On one helix of the target stands a tyrosine that the binder crowds from several sides, with glutamates close by and a proline one turn away. The target is a DUF1492 domain-containing protein from Mogibacterium diversum, and the sequence shown may be only one of its domains. The binder is a nanobody. Poses and binding changes alike are computed: a structure prediction model judges how well each variant engages the target, and nothing here is measured.

Target sequence: MNINKYLMQIRFLNRKIRRLRADIEILREHCDLCAIELDPNKVQKSRNFSNPIDYVIDKERELNDAIREVDNKRSEIIKMIELVENPKAYEILYMYYVQEYEMKTICEILDITYSWGYKLKKTGLDIIRQKTTQ

Starting binder sequence: EVQLVESGGGLVQAGGSLRLSCAASGFTSSKWSSYWYRQAPGKEREWVAAIFFTGKTFYADSVKGRFTISRDNSKNTVYLQMNSLKPEDTAVYYCNVKDFPSRNRADTYWGQGTQVTVSS

Folding the sequences together gives this model.
Amino acid sequence: MNINKYLMQIRFLNRKIRRLRADIEILREHCDLCAIELDPNKVQKSRNFSNPIDYVIDKERELNDAIREVDNKRSEIIKMIELVENPKAYEILYMYYVQEYEMKTICEILDITYSWGYKLKKTGLDIIRQKTTQ
Amino acid sequence: EVQLVESGGGLVQAGGSLRLSCAASGFTSSKWSSYWYRQAPGKEREWVAAIFFTGKTFYADSVKGRFTISRDNSKNTVYLQMNSLKPEDTAVYYCNVKDFPSRNRADTYWGQGTQVTVSS
Repeated sequence: MNINKYLMQIRFLNRKIRRLRADIEILREHCDLCAIELDPNKVQKSRNFSNPIDYVIDKERELNDAIREVDNKRSEIIKMIELVENPKAYEILYMYYVQEYEMKTICEILDITYSWGYKLKKTGLDIIRQKTTQ
Repeated sequence: EVQLVESGGGLVQAGGSLRLSCAASGFTSSKWSSYWYRQAPGKEREWVAAIFFTGKTFYADSVKGRFTISRDNSKNTVYLQMNSLKPEDTAVYYCNVKDFPSRNRADTYWGQGTQVTVSS
């Protein structure tokens, strides 16, 4: 299918993990404040209200699921990149998709032009597509 | 503070063998890739072989089947085993190392080179 989108999953999932960690920290702070202010004598609204602790637990489950997913996808994506027999293309794909370097940095490290770097990246993606398509 | 020291070059008859070493010191990362390049007089420097920090190896077509790159991480040393040497393999051989200490950074180091001369 779209090999670029498939390989981007490491970058996407790690960004999601960072957002979830930050959100959980904020929610835990507000949960503590909410528990202090809770008045048991007040009439509560009848609705699908979860207590704040249950909401934090649900978010932590989502975080753990994302961590497991990225670990699983990382192994698969590395195996796909290992199909690339072109050394510069291999290096670019690994640095970009697995190590999350930006293409500008990769080209500077490899001492190549941006144009050539993107051409090599395309070459690497084409090799993977060819070898994973029947 | 990072230093690369190549050794193992010399004079050898055609068909002979040499083993080059590139000892690296001063690294703080366990993830580094290494490359061998060579430059004959009057020619441009050309890539010969690579070993990436993943362990994957690559070779130039001119040396495939004759040269083997390997690494000893405990000694931070990269080796190039050169077999079935030909006079056209005569060159100064350079070790190049890339160290990846963080996601947005790689540091590149070059050795001073070691002469390999293959006589007919």

Numbering runs straight along each chain, so the binder's numbers are not a standard antibody scheme. The tyrosine is target Y90. In the starting binder, the CDR2 residues F52, T54, K56 and F58 all contact it, and K56 also forms a salt bridge with target E82. F58 and the framework residue W47 cover target P87, while F53 reaches target Y94 and Q99. From CDR1, Y35 hydrogen-bonds to target E91. CDR3 lies against the far end of the site, where K98 and A106 meet target I109, F100 meets target M95, and the backbones of S102 and R105 hydrogen-bond to target Y101. This binder is the first template.

The first candidate carries Y35E/F58L. Relative to the template, it is predicted to weaken the association with the target, and the template stays. Y35 gives up its hydrogen bond to target E91, and F58 its packing on target E85, P87 and Y90. The variant's pose is too uncertain to show what replaces them. A likely factor is charge, since E35 would put a second acid near E91, but the two mutations are not separated.

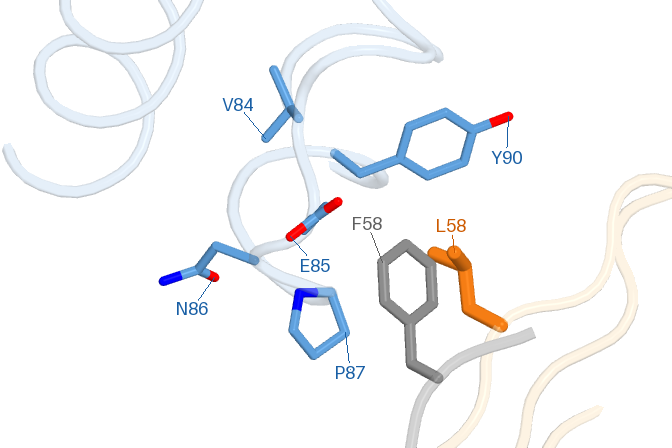
Close-up of F58L, with the old side chain in gray, the new one in orange and target residues V84, E85, N86, P87 and Y90 in blue. Each close-up shows one of several predicted models, with close polar atoms joined by dashes; the discussion ignores those that don't recur across predictions.

The next candidate is Y35F alone. With Y35F in place, predicted binding falls, and the template is kept. In the template, Y35 hydrogen-bonds to target E91 from CDR1. Phenylalanine has no hydroxyl and cannot make that bond, which probably explains the loss, although the new pose is not reliable enough to confirm it.

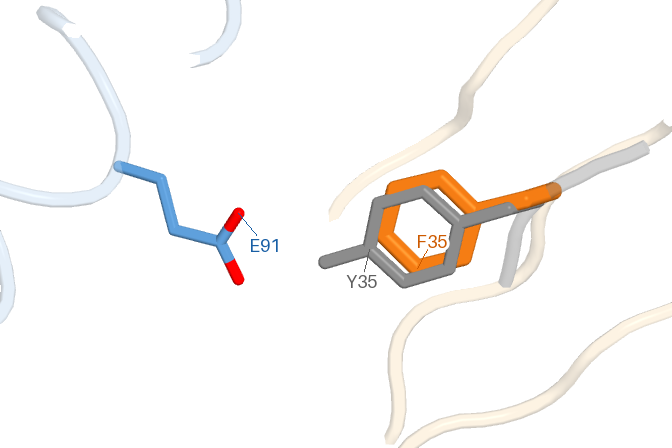
Close-up of Y35F beside target residue E91.

Y35P/F58Y/S102L changes all three CDRs. Engagement of the target by this variant is predicted to wane sharply, so the template stands. At stake are the Y35 bond to target E91, the F58 packing on target E85, P87 and Y90, and the backbone bond from S102 to target Y101. The model offers no dependable placement for the replacements. Proline at 35 cannot make the tyrosine's side-chain bond, which may contribute, but the drop belongs to the three together.

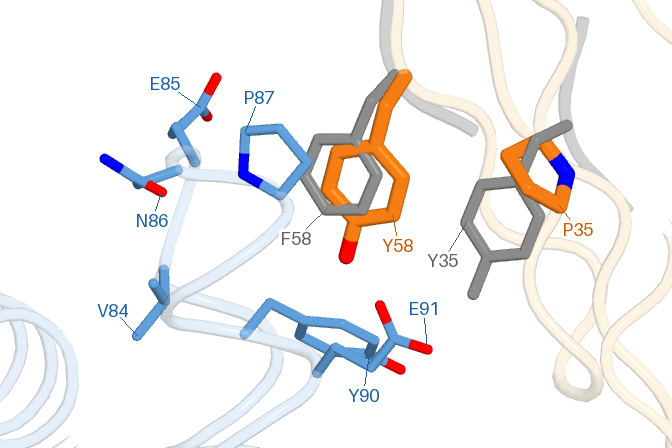
Close-up of F58Y and Y35P, the variant laid onto the earlier design's pose, with target residues V84, E85, N86, P87, Y90 and E91.

N104H is a single mutation in CDR3. Carrying it, the binder forms an interaction predicted to match that of the template, which is not replaced. N104 only grazes target E100, Y101 and T105, and H104 grazes Y101 and T105. One polar side chain takes over from another at the edge of the contact, so a small effect is unsurprising.

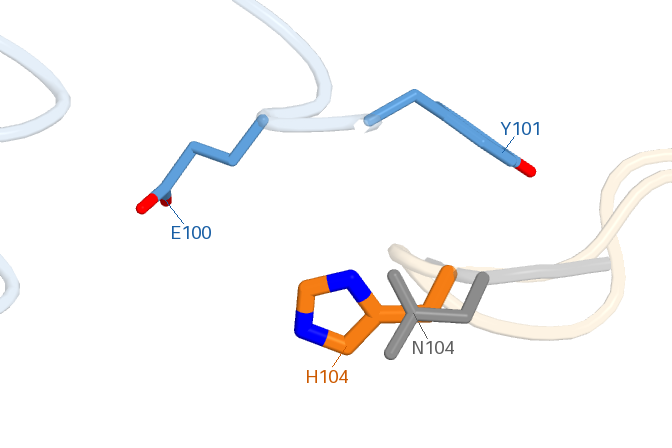
Close-up of N104H near target residues E100 and Y101.

R103I/R105Y/A106G rewrites a stretch of CDR3. This variant's affinity probably sinks below that of the template, which is retained. Before the change, R103 packs on target E100, the R105 backbone bonds to target Y101, and A106 packs on target I109. Afterwards none of the three can be placed with confidence. Isoleucine cannot offer E100 a positive charge, a plausible part of the cost, but the mutations are not tested apart.

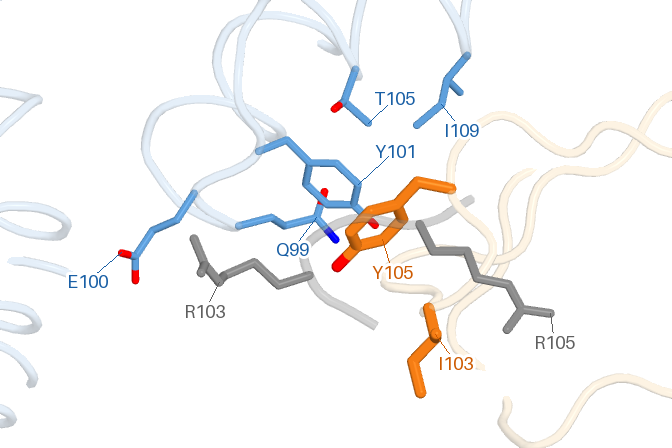
Close-up of R105Y and R103I, the variant laid onto the earlier design's pose, with target residues Q99, E100, Y101, T105 and I109.

A change is made to the binder in CDR3: K98R/N104H. The predicted outcome for binding is an improvement, and this variant becomes the template. K98 packs on target I109. R98 keeps that contact, adds target L110, and forms a salt bridge with target E91. H104 touches only Y101, and R103 loses its packing on target E100. Because N104H alone leaves predicted binding level, the gain probably rests mostly on R98, whose positive charge now pairs with E91.

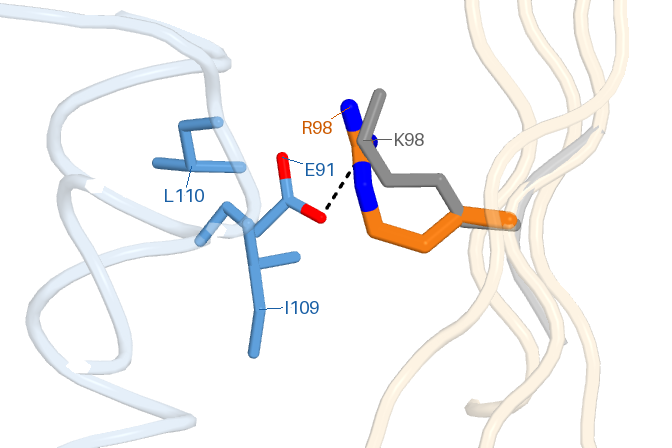
Close-up of K98R with target residues E91, I109 and L110.

Y35F is now made on the new template. Relative to that template, it is predicted to strengthen the association with the target, and it is carried forward. Y35 both packs on target E91 and hydrogen-bonds to it, whereas F35 only brushes it. The same mutation is predicted to hurt when residue 98 is lysine. A reasonable inference is that R98 now satisfies the charge of E91, making the tyrosine's bond dispensable. The contacts do not show where the extra strength comes from.

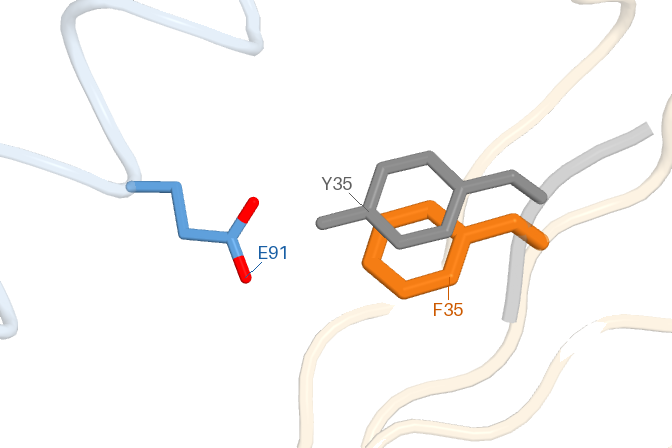
Close-up of Y35F and target residue E91, with arginine already at binder position 98.

F53T/R98M pairs a CDR2 mutation with one in CDR3. With both in place, predicted binding falls a long way, and the template is unchanged. F53 packs on target Y94 and Q99, while R98 packs on target E91 and L110 and holds the salt bridge to E91. The variant's own contacts cannot be read with any trust. Methionine has no charge to pair with E91 and threonine has no aromatic ring to set against Y94, so either loss could matter.

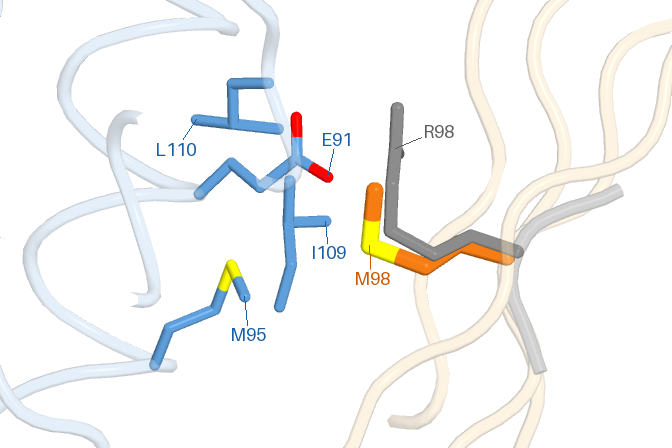
Close-up of R98M with target residues E91, M95, I109 and L110.

F35L/R98Y again touches position 98, this time with a CDR1 partner. Engagement of the target by this variant is predicted to wane severely, and the template remains. F35 makes only a light contact with target E91, so R98 has more to lose: its salt bridge with E91 and its packing on L110. Tyrosine is neutral and cannot replace the salt bridge, a likely contributor, though the new pose is unclear and leucine's share is unknown.

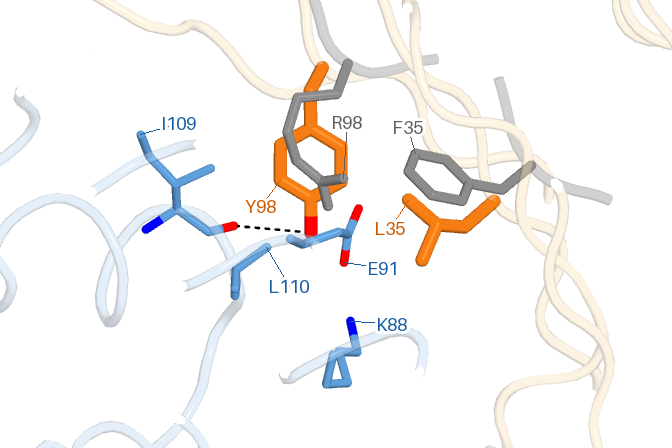
Close-up of R98Y and F35L with target residues K88, E91, I109 and L110.

F100H/R103P/R105S spans the CDR3 tip. Carrying these mutations, the binder forms an interaction predicted to be weaker than that of the template, which is kept. F100 packs on target M95, Q99 and Y101. H100 keeps only Y101, adding a hydrogen bond to it. R103 sits near target R18, a like charge, and P103 merely touches Y101. S105 preserves the backbone bond to Y101, but R98 loses its packing on L110. Histidine is more polar than phenylalanine and probably suits M95 less well.

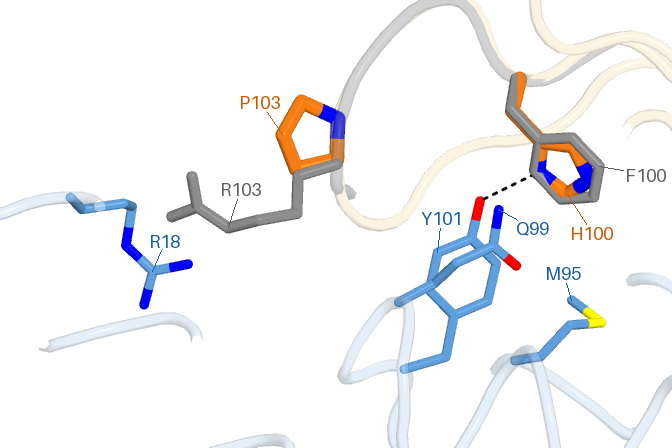
Close-up of F100H and R103P with target residues R18, M95, Q99 and Y101.

R105W is a single mutation in CDR3. The variant's affinity probably sinks far below that of the template, which stays in place. R105 contributes a backbone hydrogen bond to target Y101, and W105 settles into no lasting contact with the target. Tryptophan is the bulkiest side chain, and its size may disturb the loop enough to cost that bond.

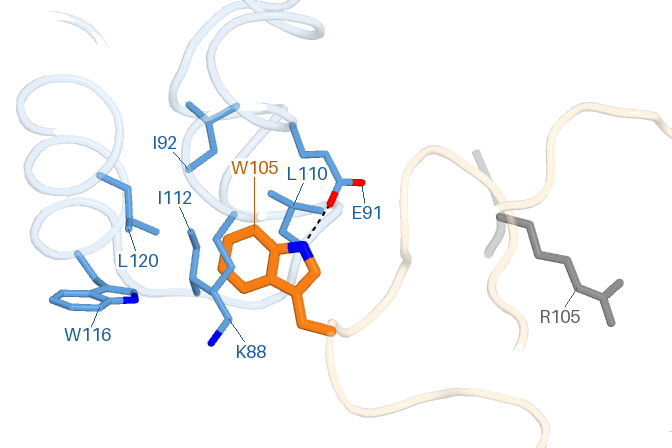
Close-up of R105W, the old binder laid onto the new pose, with target residues K88, E91, I92, L110, I112, W116 and L120.

A change is made to the binder in CDR2 and CDR3: F58Y/R103P. The predicted outcome for binding is a steep decline, and the template holds. F58 packs on target E85, P87 and Y90, and R103 lies close to target R18. The model gives no trustworthy position for either new residue. Tyrosine adds a polar hydroxyl to a side chain that works by packing, which may be unhelpful, but proline could be equally responsible.

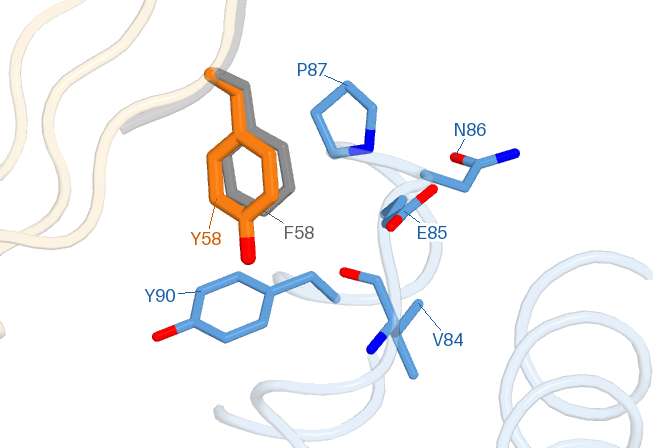
Close-up of F58Y, the variant laid onto the earlier design's pose, with target residues V84, E85, N86, P87 and Y90.

F35Y/F52Y/H104E puts a mutation in each CDR. Relative to the template, it is predicted to weaken the association with the target greatly, and it is not adopted. Y35 and Y52 both hydrogen-bond to target E91, Y52 still packs on Y90 and E91, and R103 gains packing on target E100. E104 only grazes Y101 and T105, and R98 loses L110. These contacts do not explain so large a drop. One possibility is that E104 adds negative charge beside an already acidic surface.

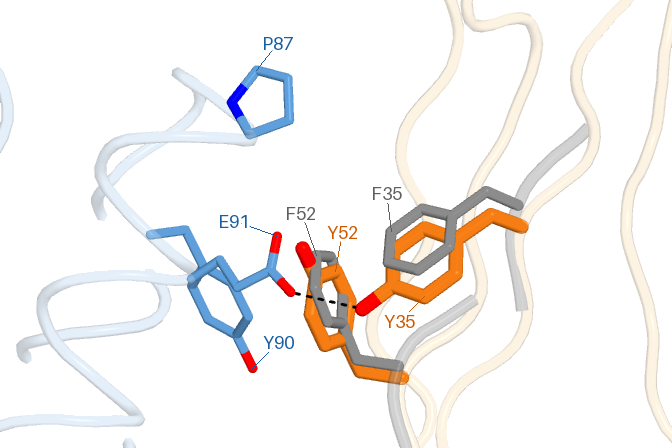
Close-up of F52Y and F35Y with target residues P87, Y90 and E91.

S30R/S33N/T57I changes three residues with no steady contact to the target. With these in place, predicted binding rises, and the variant becomes the template. R30 and I57 still make no steady contact, while N33 lightly touches target E91. Elsewhere, F58 adds packing on target N86, and R103 packs on target R18. Asparagine's polar side chain is compatible with E91, but so light a touch hardly accounts for the gain, which belongs to the three jointly.

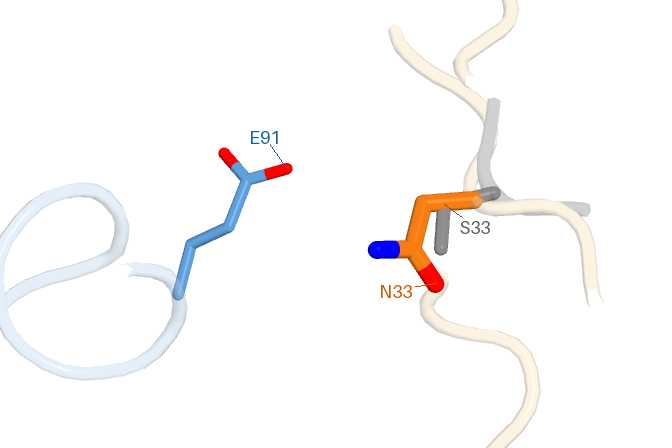
Close-up of S33N near target residue E91.

N33K/F100Y/R103N combines one CDR1 mutation with two in CDR3. Engagement of the target by this variant is predicted to collapse, so the template is unchanged. N33 has little to lose, but F100 packs on target M95, Q99 and Y101, and R103 packs on R18 and bonds to Y101 through its backbone. No replacement can be placed reliably. Tyrosine is more polar than phenylalanine and may fit less well against M95, but the cause cannot be assigned to one mutation.

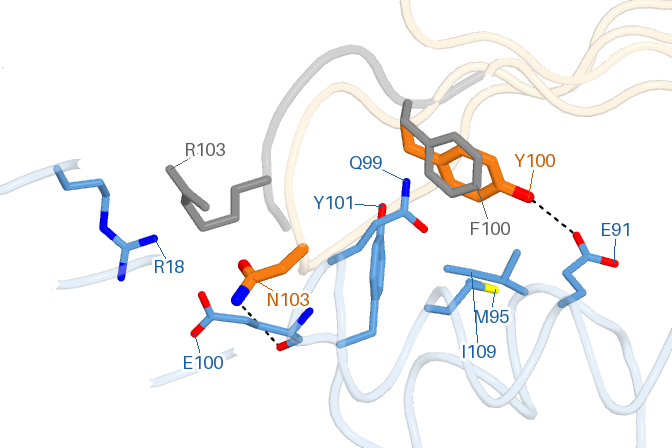
Close-up of F100Y and R103N with target residues R18, E91, M95, Q99, E100, Y101 and I109.

S102G/H104L/R105Y alters three CDR3 positions. Carrying them, the binder forms an interaction predicted to match that of the template, which is not replaced. G102 still grazes target Y101, and Y105 keeps the backbone bond to it. L104 now packs on E100 and Y101. R103 exchanges its packing on R18 for a salt bridge with E100. Keeping the backbone bond probably helps the loop tolerate these changes.

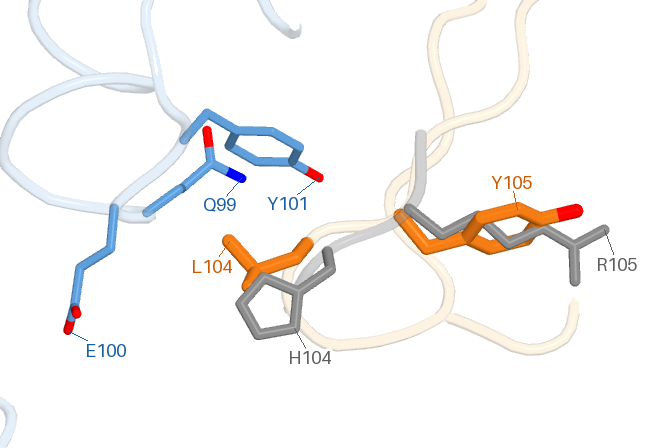
Close-up of H104L and R105Y with target residues Q99, E100 and Y101.

F35V is a single mutation in CDR1. The variant's affinity probably stays level with that of the template, which is retained. F35 barely contacts target E91, and V35 makes no steady contact at all. R98 gains packing on I109, A106 packs on Y101, and S102 adds a backbone bond to Y101, while F58 loses N86. With so little contact at 35 to begin with, a smaller nonpolar side chain plausibly costs little.

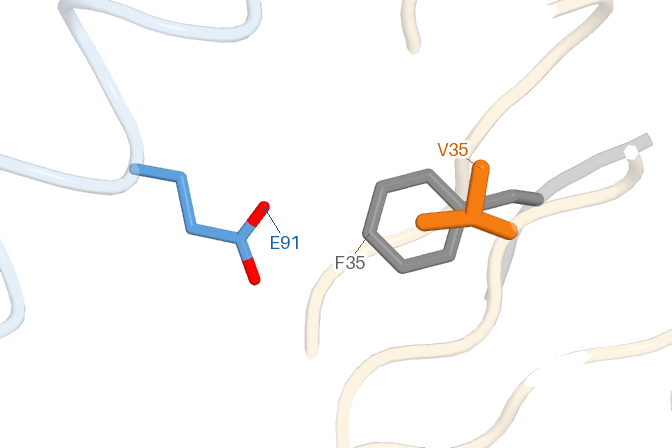
Close-up of F35V near target residue E91.

A change is made to the binder late in CDR3: T108I. The predicted outcome for binding is a decline, and the template stays. T108 only touches target I109, whereas I108 packs on it, and S102 gains a backbone bond to Y101. R103 loses its packing on R18. The contacts do not explain the result, since two nonpolar side chains meeting would normally look favorable.

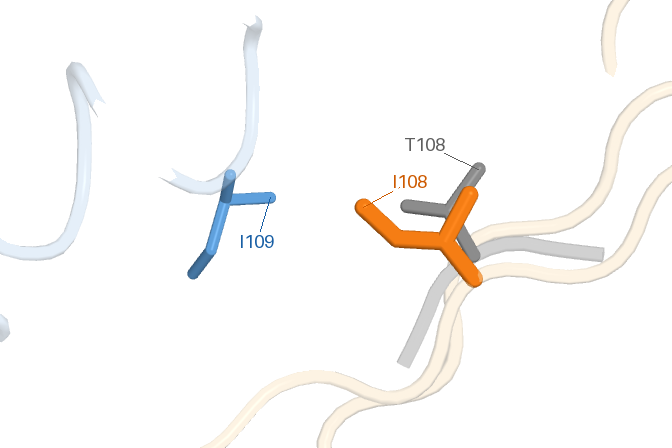
Close-up of T108I with target residue I109.

The overall best is therefore the S30R/S33N/T57I variant, which also carries Y35F, K98R and N104H. Its predicted binding is far better than that of the starting binder.

Final binder sequence: EVQLVESGGGLVQAGGSLRLSCAASGFTSRKWNSFWYRQAPGKEREWVAAIFFTGKIFYADSVKGRFTISRDNSKNTVYLQMNSLKPEDTAVYYCNVRDFPSRHRADTYWGQGTQVTVSS

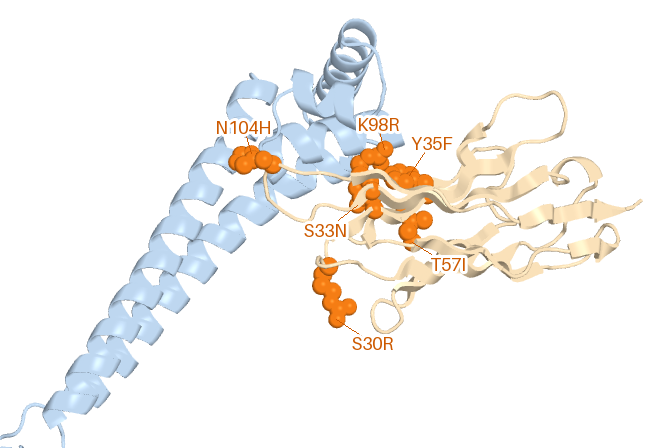
The whole final complex, with the target in pale blue, the binder in pale orange and the side chains that differ from the start as orange spheres.

What this target wants, as far as the predictions go, is an aromatic CDR2 face, a positive charge opposite E91 and a CDR3 that keeps its hold on Y101. In CDR2, F52, F53 and F58 cover the target's Y90, P87 and Y94, and the predictions favor leaving them as phenylalanine. Every candidate that changes one of them loses, though always alongside other mutations. W47, T54 and K56 are never varied. Their contacts, including K56's salt bridge to an acid (E85 in the final pose), are reasons to keep them, not tested rules.

At position 98, arginine is the clearest preference, because it joins a charge for E91 to packing on L110. Neutral methionine and tyrosine there both appear in heavily losing pairs. Position 35 depends on that neighbor. Phenylalanine is predicted to hurt beside K98 and help beside R98, where valine does about as well. A mutation rejected early can therefore merit another look once its surroundings change.

In CDR3, F100 is best left nonpolar and aromatic, since histidine and tyrosine occur only in losing combinations. Position 105 matters for its backbone bond to Y101: tryptophan alone is predicted to be very costly, while tyrosine is tolerated in one combination but not another. Position 104 accepts asparagine, histidine and, in company, leucine. R103 is safest kept, as each candidate replacing it loses, again never alone. T108 is better left as threonine than made isoleucine.

The main things to avoid are losing the charge at 98 and adding acids to the binder near this glutamate-rich surface. The caution about acids is tentative, because glutamate at 35 and at 104 is tried only with other mutations. The gain from R30, N33 and I57 is best treated as a set, since nothing shows which of them matters.